The target is streptomycin 3''-adenylyltransferase.

Target sequence: MGDERNVLLTLARMWRTLVTGEFVSKDVAADWAAARLPAIQAAVLADARETYLRGGEEDWRNRQQELQLTVSSLHDCVLMNL

Starting nanobody, numbered sequentially along the chain: QVQLQESGGGSVQPGGSLTLSCAASGYTFSIYSIGWFRQAPGKENEGVAAIAISSGFATYADSVKGRFTISRDNAKDTVYLRMNSLKPEDTAIYYCASKDKRYLLRGRFDYWGQGTQVTVSS

In silico complex, binder last:
């Protein structure tokens, strides 16, 4: 199943934790990470944060490329800080 | 398949500078990002910096921020790591590695170079 929101938010929290040493909520980590990403990827992460806070589901069917690029950027950021 | 060749390693004194190059060949169209990694004797391989080839988005390990700059020259299929203010703890074998845009969700770099030695000592 596409659990894309959880992947995005978990990677953002991993990155924040590795850089700052503080474990924060997924929405706080998403804000922190979005400020450090290119605009389109920041918007993907902001949308994931919004649905996390409000509930419901996002429709990623027409945004698969944006999603994959955002995940890969977050993963590179995590890898560089392990 | 992609092949990567590092160059530019050497010995410098503390405070010195080096620029490493990572020349890519083969099916370079497929490259999403190139990262630099390093391994010091007795230590785990660690990430240093990565750059997304199309966008130029770069990310750095905290230990090198402000001292190292990663850049790209897409016309030459080459990525550079400019290392300034070098310290003895930067001594390591430096590897470049590429992430294939067809496998972005694997969470790892697919092709690796042979490494180039950087030594920082007085």

All structures and binding effects here are computed rather than measured, so they may be mistaken.

## Position 59

Q: The binder's Thr59, in CDR2, rests against the target's Asp76, Cys77 and Met80. What does T59K do?

A: It is predicted to weaken binding sharply, leaving no reliable bound arrangement. Lysine could in principle pair with Asp76, but its long chain probably fits poorly where compact threonine meets the helix.

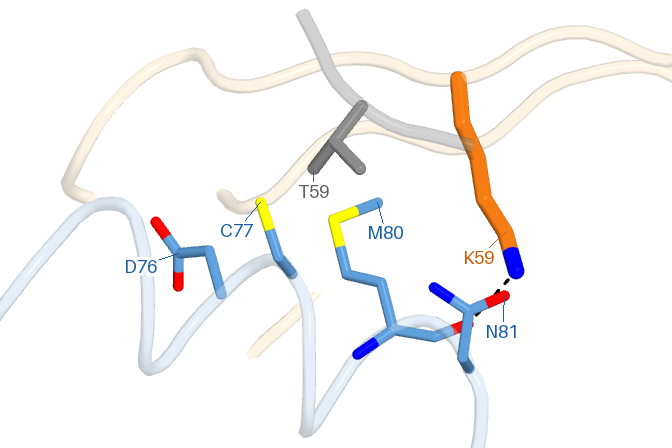
T59K beside Asp76, Cys77, Met80 and Asn81, with the old side chain gray, the new one orange and target residues blue. Only one of the repeated predictions is pictured each time, with dashes for its possible hydrogen bonds; the text counts only contacts that most of the models share.

## Positions 32 and 105

Q: In CDR1, Tyr32 touches the target's Leu69 and Ser72 and hydrogen-bonds to Ser73, while CDR3's Leu105 meets target Val71. How does Y32K/L105F fare?

A: This candidate is predicted to bind much worse, and its placement becomes uncertain. Lysine gives up the aromatic ring and phenylalanine adds bulk, but either could be responsible.

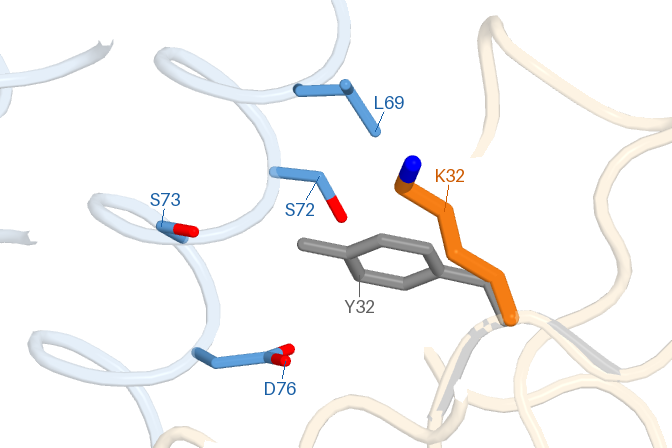
Y32K overlaid on the earlier pose, near target Leu69, Ser72, Ser73 and Asp76.

## Positions 99 and 107

Q: CDR3's Lys99 hydrogen-bonds to the target's Ser72 and forms a salt bridge with Asp76. Gly107 only grazes target His75 and Leu79. What comes of K99H/G107D?

A: The pair is predicted to diminish binding greatly, with no dependable docking. Shorter, mostly neutral histidine is unlikely to preserve the salt bridge, though adding an acid at 107 may also hurt.

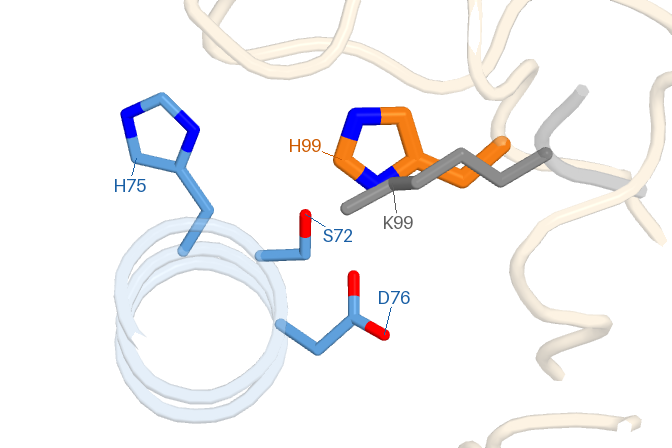
K99H with target Ser72, His75 and Asp76.

## Position 50

Q: Ala50 in CDR2 sits against the target's Met80. What happens with the larger side chain of A50I?

A: The mutation is predicted to weaken binding. Ile50 reaches target Asp76 as well as Met80, but other binder contacts disappear: Ser33's hydrogen bond to Asp76, Phe37's contact with Met80 and Phe57's with Cys77. The branched side chain seems to prop the surfaces apart.

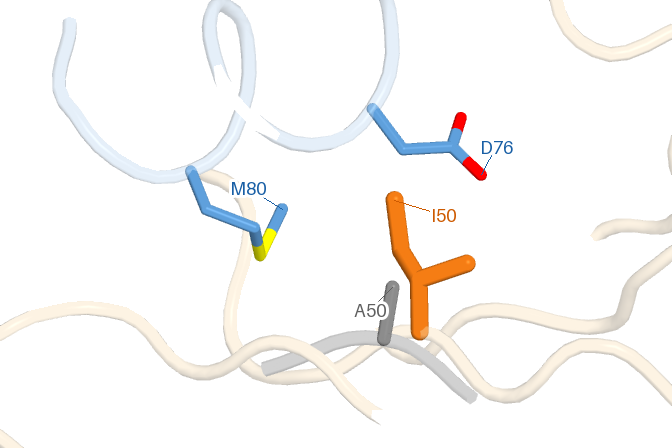
A50I beside target Asp76 and Met80.

## Positions 33 and 104

Q: CDR1's Ser33 hydrogen-bonds to the target's Asp76, and CDR3's Leu104 lies against Gln68 and Ser72. What is the effect of S33K/L104P?

A: Far worse binding is predicted, without a convincing complex. Lysine may be too long for serine's spot, and proline could distort CDR3, but their effects can't be separated.

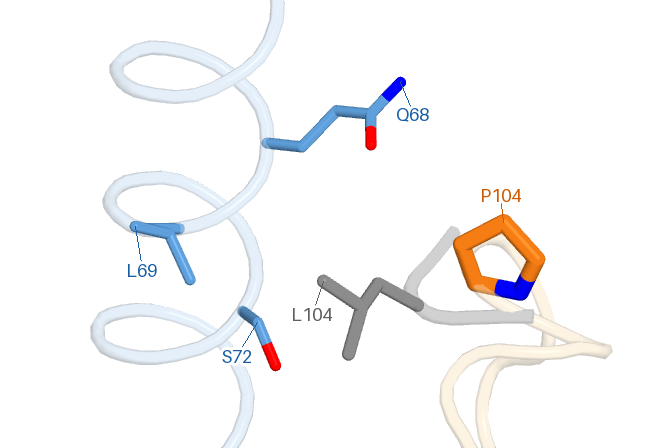
L104P overlaid on the earlier pose, near target Gln68, Leu69 and Ser72.

## Position 108

Q: Arg108 in CDR3 has no consistent contact with the target. Does R108G matter?

A: It is predicted to diminish binding severely, and the binder finds no settled position. Target contacts don't explain this. Arginine may support the loop's shape, or glycine may make it too flexible.

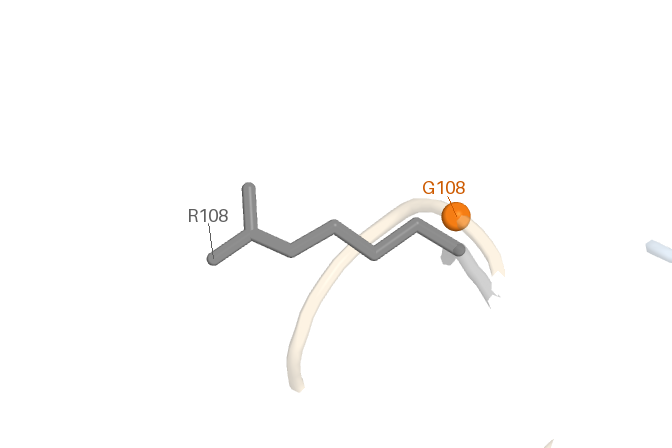
R108G overlaid on the earlier pose, with no target residue close enough to draw.

## Positions 99 and 108

Q: K99Q/R108T replaces both the binder's partner for target Ser72 and Asp76 and that noncontacting arginine. How does it compare with the starting design?

A: It is predicted to bind far worse, with no trustworthy placement. Glutamine can hydrogen-bond but cannot form a salt bridge. Since position 108 has already proved sensitive, either mutation could account for the drop.

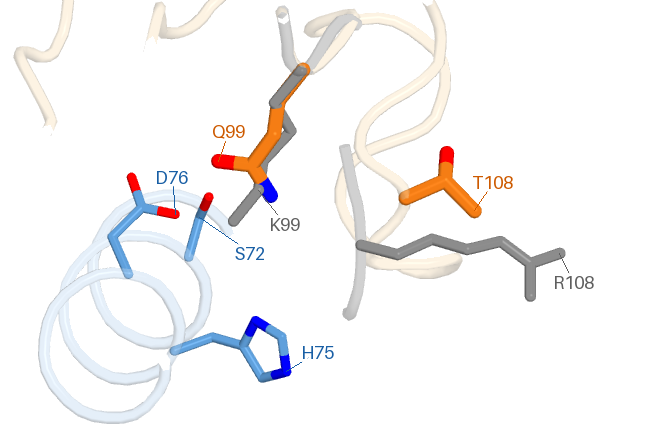
K99Q/R108T overlaid on the earlier pose, near target Ser72, His75 and Asp76.

## Positions 105 and 106

Q: The binder's Leu105 touches the target's Val71, and neighboring Arg106 makes no lasting contact. What does L105W/R106N bring?

A: The pair is predicted to strengthen binding, and this candidate becomes the current lead. Trp105 spreads across target Glu4, Val7, Leu67, Gln68 and Val71, and its backbone hydrogen-bonds to His75. Asn106 just brushes His75, while the binder's framework Phe37 gains target Leu79. The broad indole ring covering a largely nonpolar patch is the likeliest explanation, although neither mutation is tested alone.

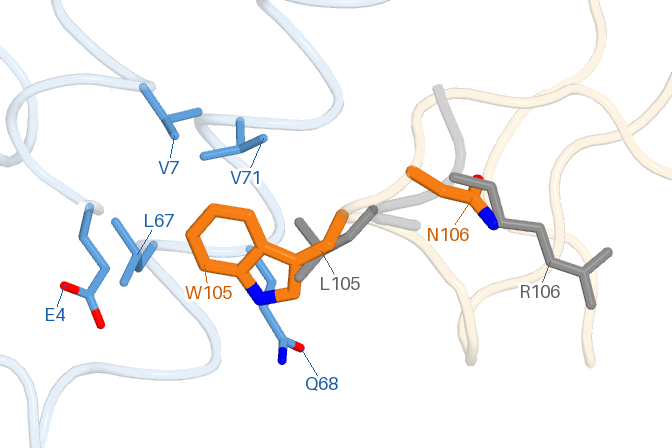
L105W/R106N with target Glu4, Val7, Leu67, Gln68 and Val71.

## Position 99

Q: In the current lead, Lys99 hydrogen-bonds to both the backbone and side chain of the target's Ser72 and pairs with Asp76. What does K99Q do by itself?

A: Alone, it is predicted to weaken binding drastically, leaving the docking unresolved. A neutral amide apparently cannot replace lysine's charged tip beside Asp76.

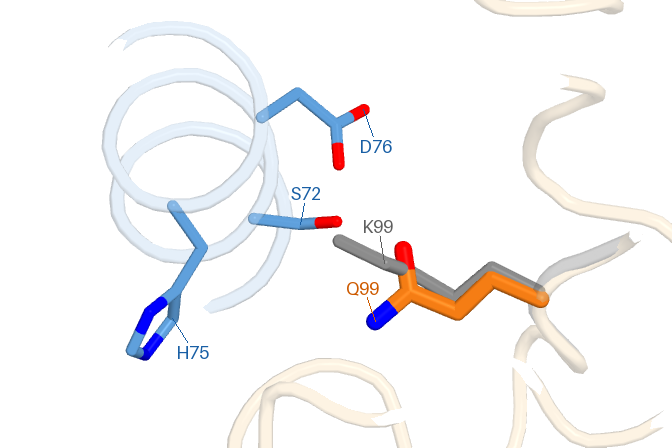
K99Q overlaid on the earlier pose, near target Ser72, His75 and Asp76.

## Position 109

Q: Phe109 in CDR3 leans on the target's Asp76 and Leu79. How does F109L compare?

A: The candidate is predicted to bind much worse than the current lead, and no clear complex emerges. Leucine is also hydrophobic, so the ring's size and flat shape probably matter.

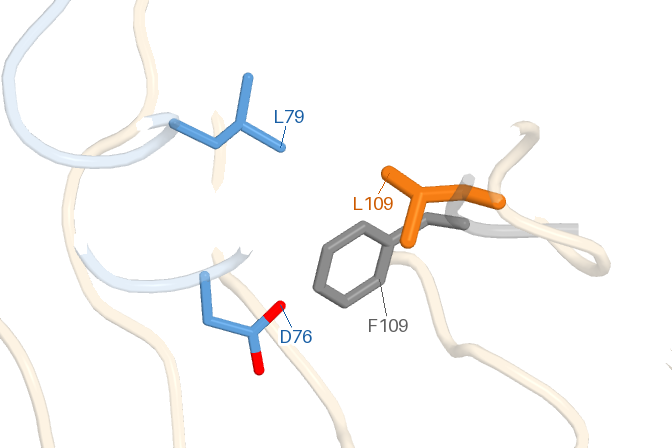
F109L overlaid on the earlier pose, near target Asp76 and Leu79.

## Positions 57 and 99

Q: CDR2's Phe57 spans the target's loop residues Leu37 and Pro38 and helical Ser73 and Cys77. Lys99 holds target Ser72 and Asp76. What follows from F57H/K99R?

A: Together they are predicted to diminish binding steeply, with no credible bound position. Histidine is more polar than this patch may suit, and arginine keeps the charge but changes its geometry. Neither can be singled out.

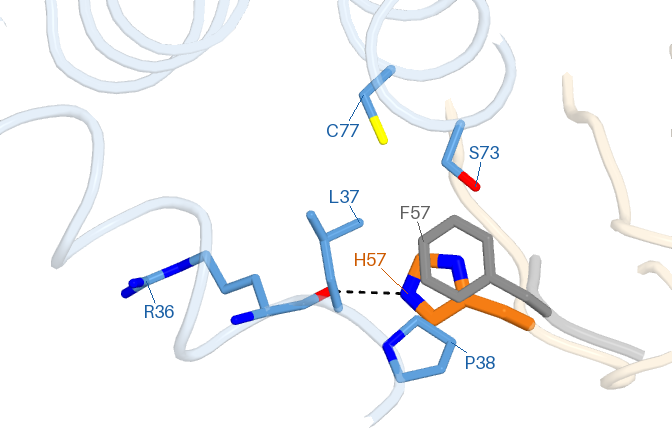
F57H among target Arg36, Leu37, Pro38, Ser73 and Cys77.

## Positions 55 and 104

Q: Ser55 in CDR2 makes no stable target contact, while Leu104 touches the target's Gln68 and Ser72. What does S55N/L104R change?

A: It is predicted to boost binding greatly and takes over as the current lead, retaining L105W/R106N. Asn55 hydrogen-bonds to target Gln41, and Arg104 lies along Gln68. The binder's Tyr32 trades Leu69 for contact and a hydrogen bond with Gln68. Meanwhile, binder Trp105 loses Gln68, and framework Asp62 loses its backbone hydrogen bond to target Asn81. Longer polar side chains may suit these edges of the site, but the credit belongs to the pair.

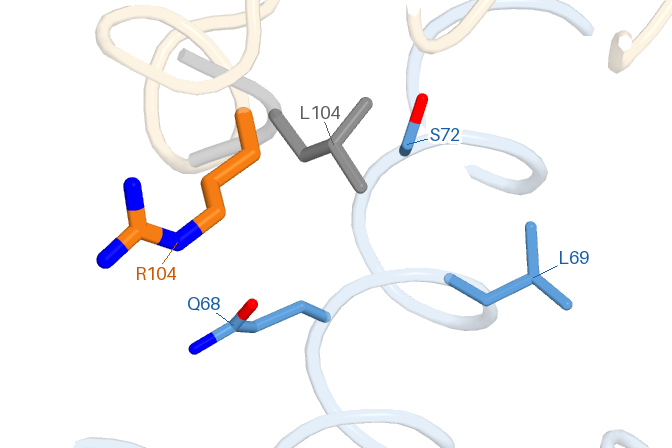
L104R beside target Gln68, Leu69 and Ser72.

## Position 33

Q: The binder's Ser33 still hydrogen-bonds to the target's Asp76. Tyrosine also carries a hydroxyl, so how does S33Y fare?

A: It is predicted to weaken binding heavily, and the binder's position becomes doubtful. The ring carries the hydroxyl much farther out and probably crowds the helix. As with the earlier lysine, size may be the problem.

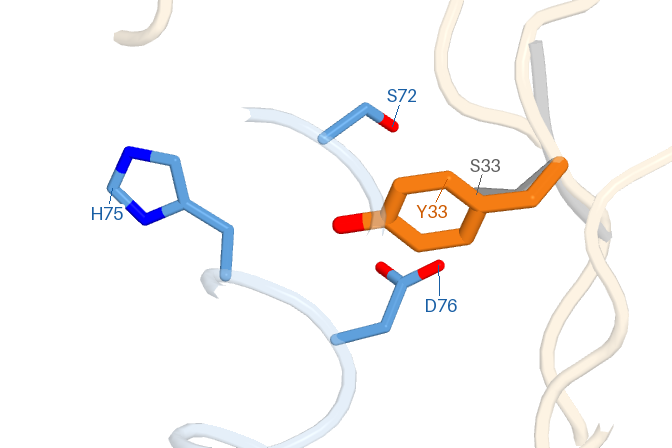
S33Y overlaid on the earlier pose, near target Ser72, His75 and Asp76.

## Positions 57 and 109

Q: Phe57 covers the target's Leu37, Pro38, Ser73 and Cys77, and Phe109 touches Leu79. What happens when F57M/F109N replaces both rings?

A: Much weaker binding is predicted, with no well-defined complex. The leucine result suggests that losing the ring at 109 could be enough, so methionine's own effect stays unknown.

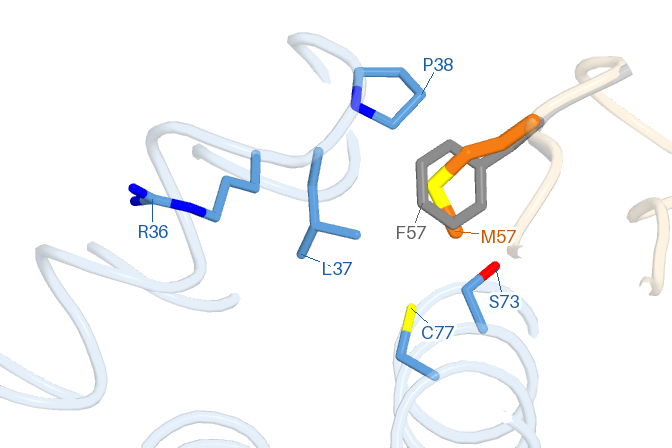
F57M overlaid on the earlier pose, near target Arg36, Leu37, Pro38, Ser73 and Cys77.

## Position 32

Q: The binder's Tyr32 now touches the target's Gln68 and Ser72, hydrogen-bonding to Gln68. What does Y32D do?

A: It is predicted to strengthen binding, making this the current lead. Asp32 hydrogen-bonds to target Ser72, despite sitting near the like-charged Asp76. The binder's Arg104 gains Leu69 and Ser72, and Trp105 regains Gln68. A shorter side chain may let CDR3 settle closer, room that the long lysine tried earlier might not have offered.

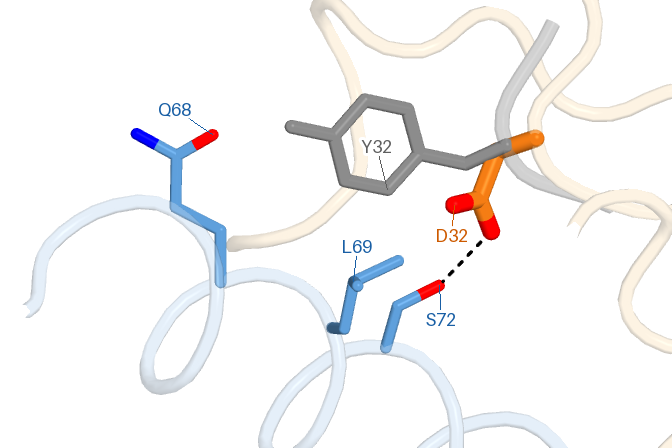
Y32D with target Gln68, Leu69 and Ser72.

## Positions 55 and 109

Q: Asn55 now only skims the target's Pro38 and Gln41, while Phe109 rests on Asp76 and Leu79. What is the result of N55S/F109Y?

A: Predicted binding is essentially unchanged, so the current lead stays. Ser55 has no persistent contact, and Tyr109 keeps phenylalanine's contacts while hydrogen-bonding to target Asp76. Preserving the ring probably makes this tolerable, though a small gain and loss could be cancelling.

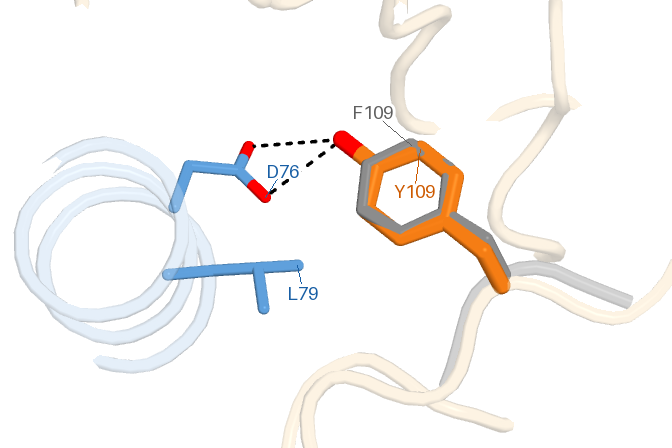
F109Y beside target Asp76 and Leu79.

## What this target wants

The best design overall carries Y32D/S55N/L104R/L105W/R106N and is predicted to bind far better than the starting nanobody.

Final sequence: QVQLQESGGGSVQPGGSLTLSCAASGYTFSIDSIGWFRQAPGKENEGVAAIAISNGFATYADSVKGRFTISRDNAKDTVYLRMNSLKPEDTAIYYCASKDKRYRWNGRFDYWGQGTQVTVSS

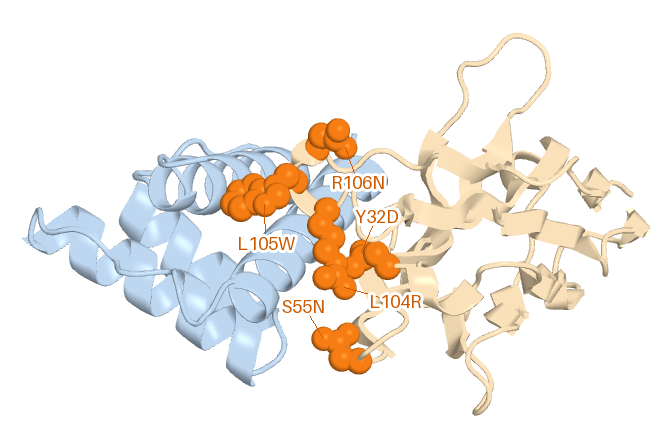
The final complex, with the target pale blue, the binder pale orange and side chains that differ from the start as orange spheres.

The predictions favor a binder that grips the target's helix from Leu67 to Met80. At its center, target Ser72 and Asp76 suit lysine at binder position 99, a small hydrogen-bonding serine at 33 and a short aspartate at 32.

Around that polar core, the predictions favor rings: phenylalanine or tyrosine at 109 against target Leu79, Phe57 by Leu37 and Pro38, and Trp105 over Val7, Leu67 and Val71. Framework Phe37 adds contact with Leu79 and Met80, and Arg104 lies along Gln68, Leu69 and Ser72. The evidence for positions 57, 104 and 105 comes only from paired mutations, and Phe37 is never varied.

The changes to avoid, by these predictions, are bulk at binder positions 33, 50 and 59, loss of the charge at 99 or the ring at 109, and glycine in place of Arg108, even though that arginine has no steady hold on the target.